We began with a 74-residue minibinder that laid its three strands and neighbouring loops against YvdQ, an uncharacterized protein from Bacillus subtilis.

The target's sequence: MGILSGNPQDEPMHYGEVFGLWSYVMAGNKMVGNYQMLLNHVGDDDLKKLLRESIEKCQDEIKQVSTILKENGVALPPASPEPPTADLNDIPPGARFLDPDVAASAAAENAAGLVTCSKMMGQSIREDIAMMFGQFHMSKAATGAKYLRLLKNKGWLIPPPLHLQKHHEA

The starting design: SLSPGDRFVASFERGDMVFMIFMRPNGELLVLEFEADRPEDEQVLSYEEAMEEGLLVLDGEELARVEAKVEKLQ

The binder's Met20, Phe22, Leu32, Phe34 and Pro39 covered a hydrophobic helical face formed by the target's Tyr15, Val18, Phe19 and Trp22. Alongside, binder Asp6 and Phe8 made backbone-to-backbone hydrogen bonds with target Tyr15 and Met13, respectively. All structures and binding outcomes here were computed, and none was measured. Each step started from the best design so far, the template.

The first step, F22I with F34L, replaced rings that lay on target Tyr15 and Val18, and on Phe19 and Trp22, respectively. For this variant, predicted affinity fell sharply. No reliable binding arrangement emerged, perhaps because smaller aliphatic side chains could not cover that aromatic surface.

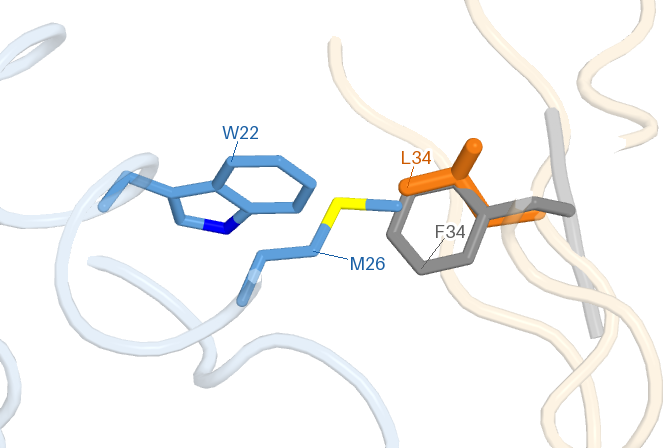
F34L by target Trp22 and Met26, with the old binder overlaid on the new pose (old side chain gray, new orange, target blue). Throughout, dashed lines are the polar contacts of just the one model drawn; the description keeps to bonds found in a majority of the models.

Next, F34L was paired with S3V, at a serine that grazed target Tyr15. Should these be adopted, the prediction ran, the target would be held far more weakly. Again the binder could not be placed reliably. Suspicion fell on the shared loss of Phe34, though it was never tested alone.

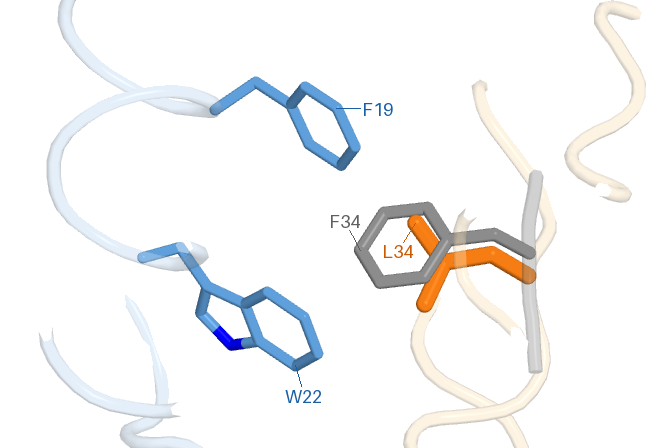
F34L beside target Phe19 and Trp22.

The binder was then changed by D37E and E42N, at loop residues that brushed target Met26 and Lys30, and Phe19, respectively. What followed was a large predicted enhancement of binding, and this became the template. Glu37 now also skimmed target Pro78, but such faint contacts did not explain the gain.

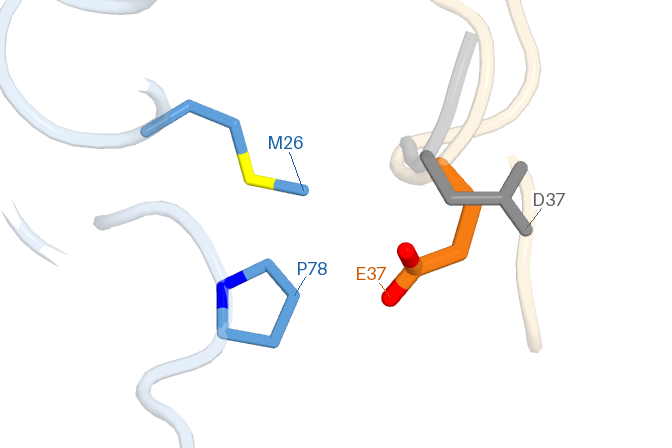
D37E beside target Met26 and Pro78.

P4L, F34Y and P39L replaced a proline on target His14, and a ring and another proline on Phe19 and Trp22. Computed affinity dropped far below the template's, leaving no trustworthy complex. Loosened loops or a hydroxyl in a nonpolar patch could have been responsible.

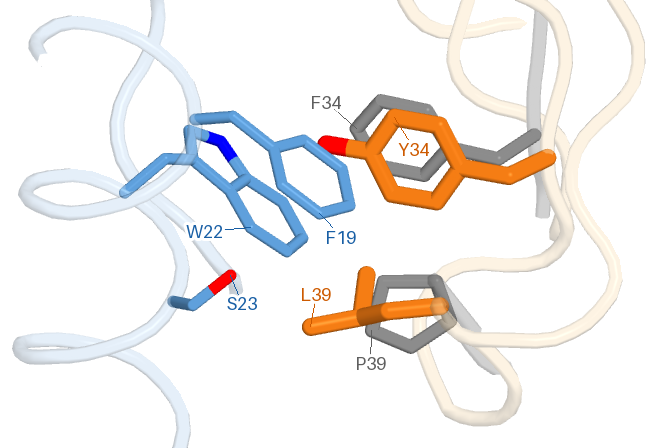
P39L and F34Y near target Phe19, Trp22 and Ser23.

F22L and A36Q altered the ring on target Tyr15 and Val18 and the alanine against Trp22 and Pro78. With these adopted, a far weaker hold was expected. The binder's placement became uncertain; leucine may have filled too little space, or glutamine demanded too much.

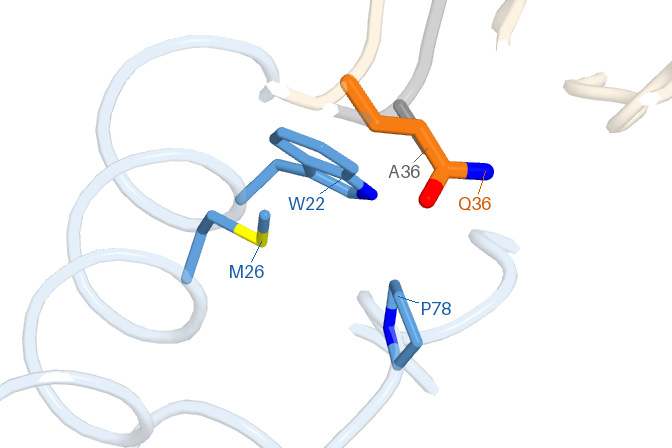
A36Q near target Trp22, Met26 and Pro78.

Then came E13Y, L32M and F34K. Glu13 had rested on target Ala75, Leu32 on Tyr15 and Phe19, and Phe34 on Phe19 and Trp22. Severe impairment of modelled binding followed, with no dependable arrangement. Putting a charge against aromatic rings was one plausible cause.

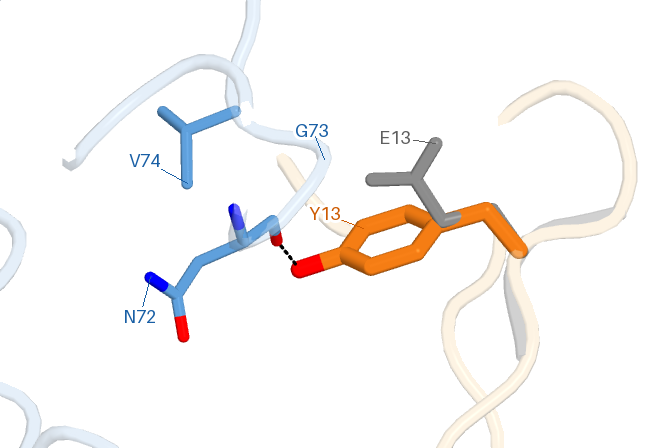
E13Y near target Asn72, Gly73 and Val74, with the old binder overlaid on the new pose.

D6V and P39F replaced the aspartate bonded to target Tyr15 and the proline on Phe19 and Trp22. For this variant, predicted affinity fell. The backbone bond survived, and Phe39 additionally reached target Ser23 and Met26. The extra contact may not have repaid a change in loop shape.

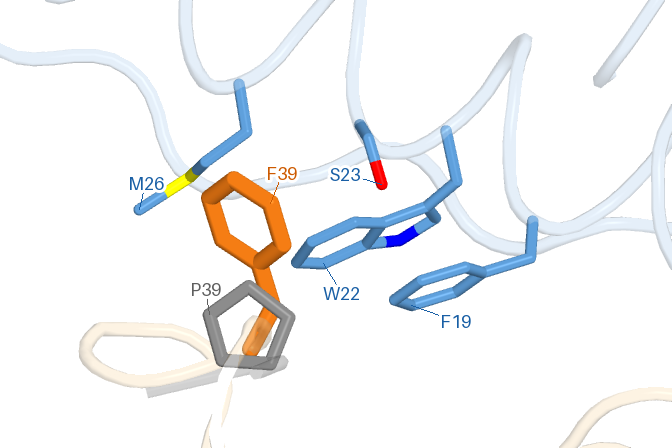
P39F with target Phe19, Trp22, Ser23 and Met26.

A36L and N42I changed the alanine on target Trp22 and Pro78 and the asparagine grazing Phe19. Were they adopted, the modelled grip would be far weaker. Leu36 kept its partners and Ile42 settled against Phe19, but binder Pro4, Asp6 and Leu32 lost their interactions with target His14, Tyr15 and Phe19. Added bulk probably shifted the binder.

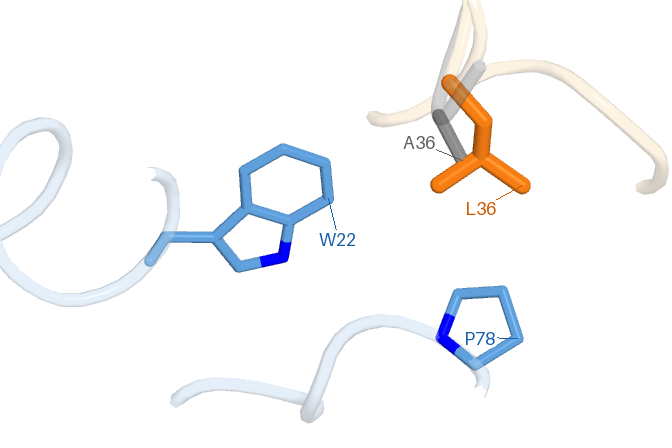
A36L against target Trp22 and Pro78.

The next step made F8L and E13Q, where the ring lay on target Val18 and Val74 and the glutamate on Ala75. Predicted binding was greatly impaired. Leu8 kept the backbone bond and lay against target Met13 and Val18, but lost Val74, while Gln13 only brushed Ala75 and Leu76. Leucine seemed too small to bridge helix and loop.

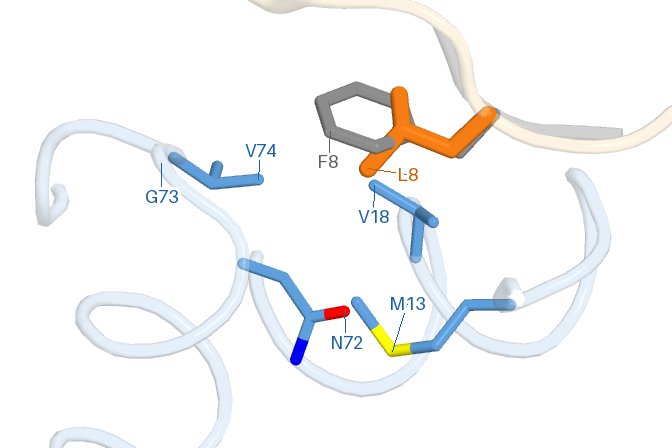
F8L among target Met13, Val18, Asn72, Gly73 and Val74.

E13Q, at the contact with target Ala75, returned with L32M, at the leucine on Tyr15 and Phe19. Computed affinity stayed about level, and the template was retained. Met32 kept both partners; binder Lys72 gained a hydrogen bond to target Gln9, while binder Phe22 left Val18. This tolerance suggested that F8L had caused most of the previous loss.

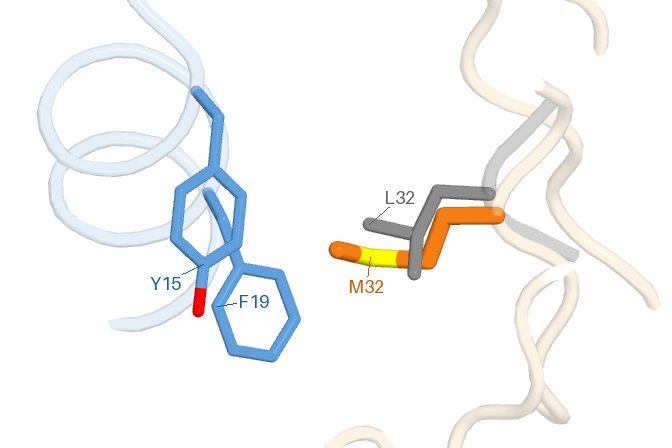
L32M against target Tyr15 and Phe19.

D6W and M20V replaced the aspartate bonded to target Tyr15 and the methionine on Val18 and Trp22. With this pair, the target was expected to be held far more weakly. No convincing complex formed. Valine may have left a cavity, or tryptophan may have disturbed the loop.

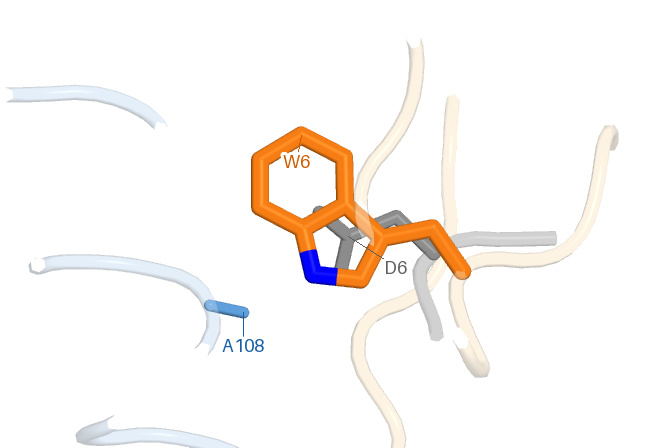
D6W near target Ala108, with the old binder overlaid on the new pose.

The binder was next changed by S11M, at a serine on target Val74, and M20F, at the methionine on Val18 and Trp22. Slight enhancement of predicted binding followed, and both replacements entered the template. Met11 added target Ala75, and Phe20 added Phe19 and Val74. Together they probably filled the space between the target's helix and loop more fully.

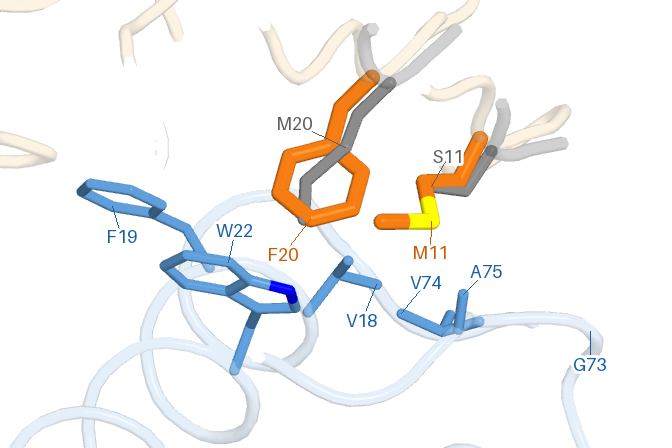
M20F and S11M with target Val18, Phe19, Trp22, Val74 and Ala75.

P4M, R7L and K72E came together. Pro4 had touched target His14 and Arg7 had touched Pro12, while Lys72 had no lasting partner. Predicted affinity rose, making this the template. Met4 added target Gln123, Leu7 added Ile3 and His14, and Glu72 stayed unengaged. Broader packing on the target's N-terminal loop likely helped, though no replacement was isolated.

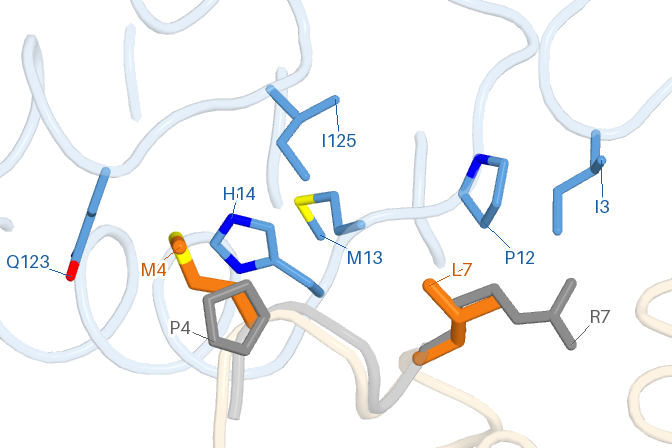
R7L and P4M near target Ile3, Pro12, His14 and Gln123.

D6M, E37M and P39I altered the aspartate bonded to target Tyr15, the glutamate skimming Met26, Lys30 and Pro78, and the proline on Phe19 and Trp22. Were they adopted, the computed hold would be much weaker. Met6 leaned on Tyr15, and Met37 and Ile39 on Met26, but binder Leu2, Leu7 and Phe20 lost target Tyr15, His14 and Val74, respectively. Reshaped loops may have unsettled the wider fit.

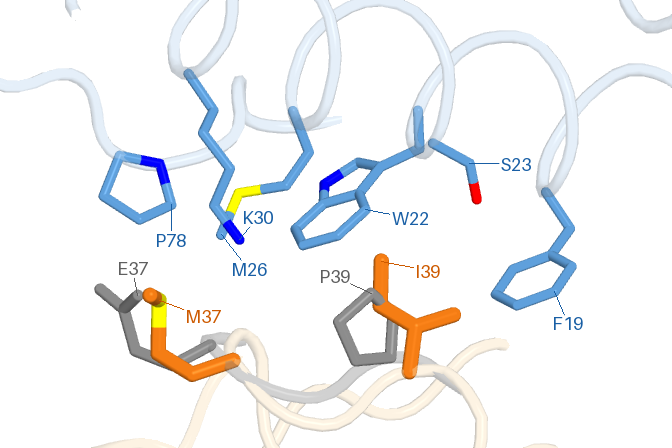
P39I and E37M near target Phe19, Trp22, Met26, Lys30 and Pro78.

M4L and F8W changed the methionine on target His14 and Gln123 and the ring on Met13, Val18 and Val74. Essentially no net effect on binding was predicted, so the template stood. Both kept their partners, and Trp8 hydrogen-bonded to the backbone of target Asn72. That gain was possibly offset as binder Phe20 left Val74 and binder Ala36 left Trp22.

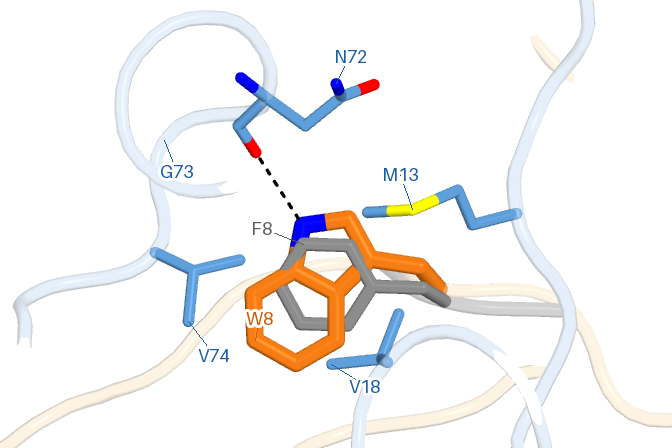
F8W among target Met13, Val18, Asn72, Gly73 and Val74.

F20M removed the ring on target Phe19, Trp22 and Val74, alongside N26S at a loop position without a regular partner. For this variant, modelled affinity fell. Met20 touched target Val18 and Trp22 but missed Phe19 and Val74, which may have accounted for the decline.

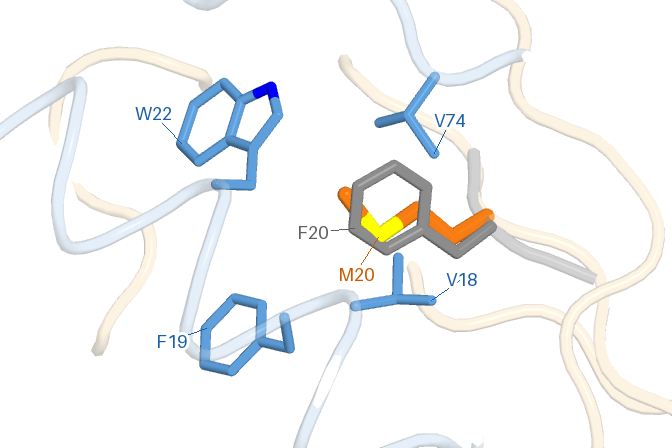
F20M with target Val18, Phe19, Trp22 and Val74.

F20M removed the same ring again, now with R24A at a strand position lacking steady target contact. Should these be adopted, the prediction ran, the target would be held about equally tightly, so the template stayed. This time Met20 also reached target Phe19, and binder Glu37 formed a salt bridge with target Lys30. Methionine could apparently serve here, depending on its surroundings.

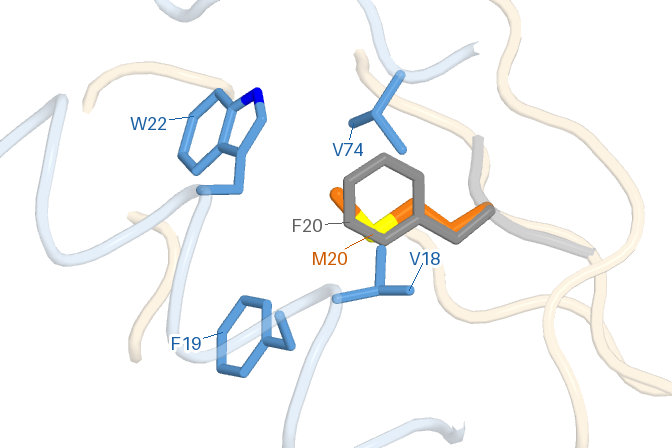
F20M, from the R24A variant, with target Val18, Phe19, Trp22 and Val74.

The best design was therefore the one from the thirteenth step, carrying P4M, R7L, S11M, M20F, D37E, E42N and K72E. It had a confidently modelled interface and was predicted to bind far better than the start.

Its sequence: SLSMGDLFVAMFERGDMVFFIFMRPNGELLVLEFEAERPEDNQVLSYEEAMEEGLLVLDGEELARVEAKVEELQ

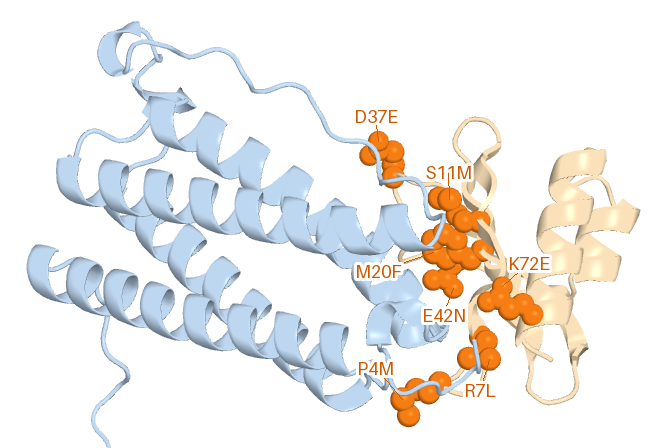
The final complex, with the target pale blue, the binder pale orange and side chains differing from the start as orange spheres.

What did this target want? The predictions favored a hydrophobic cover over its Tyr15, Val18, Phe19 and Trp22. On the binder, that meant phenylalanine at 22 and 34, phenylalanine or sometimes methionine at 20, and leucine or methionine at 32. They also favored backbone hydrogen bonds from binder positions 6 and 8, an aromatic ring at 8 reaching target Val74, and nonpolar side chains at 4, 7 and 11 extending onto the target's loops.

In the binder's loop beside target Trp22, the preferred combination kept small Ala36 and rigid Pro39, with polar Glu37 and Asn42 at the rim. The changes to avoid, judging from replacements made in groups, were removing the binder's rings at 8, 22 or 34, making 34 more polar, and enlarging 36 or 39. Extra local contact tended to bring no predicted benefit when established contacts were lost elsewhere.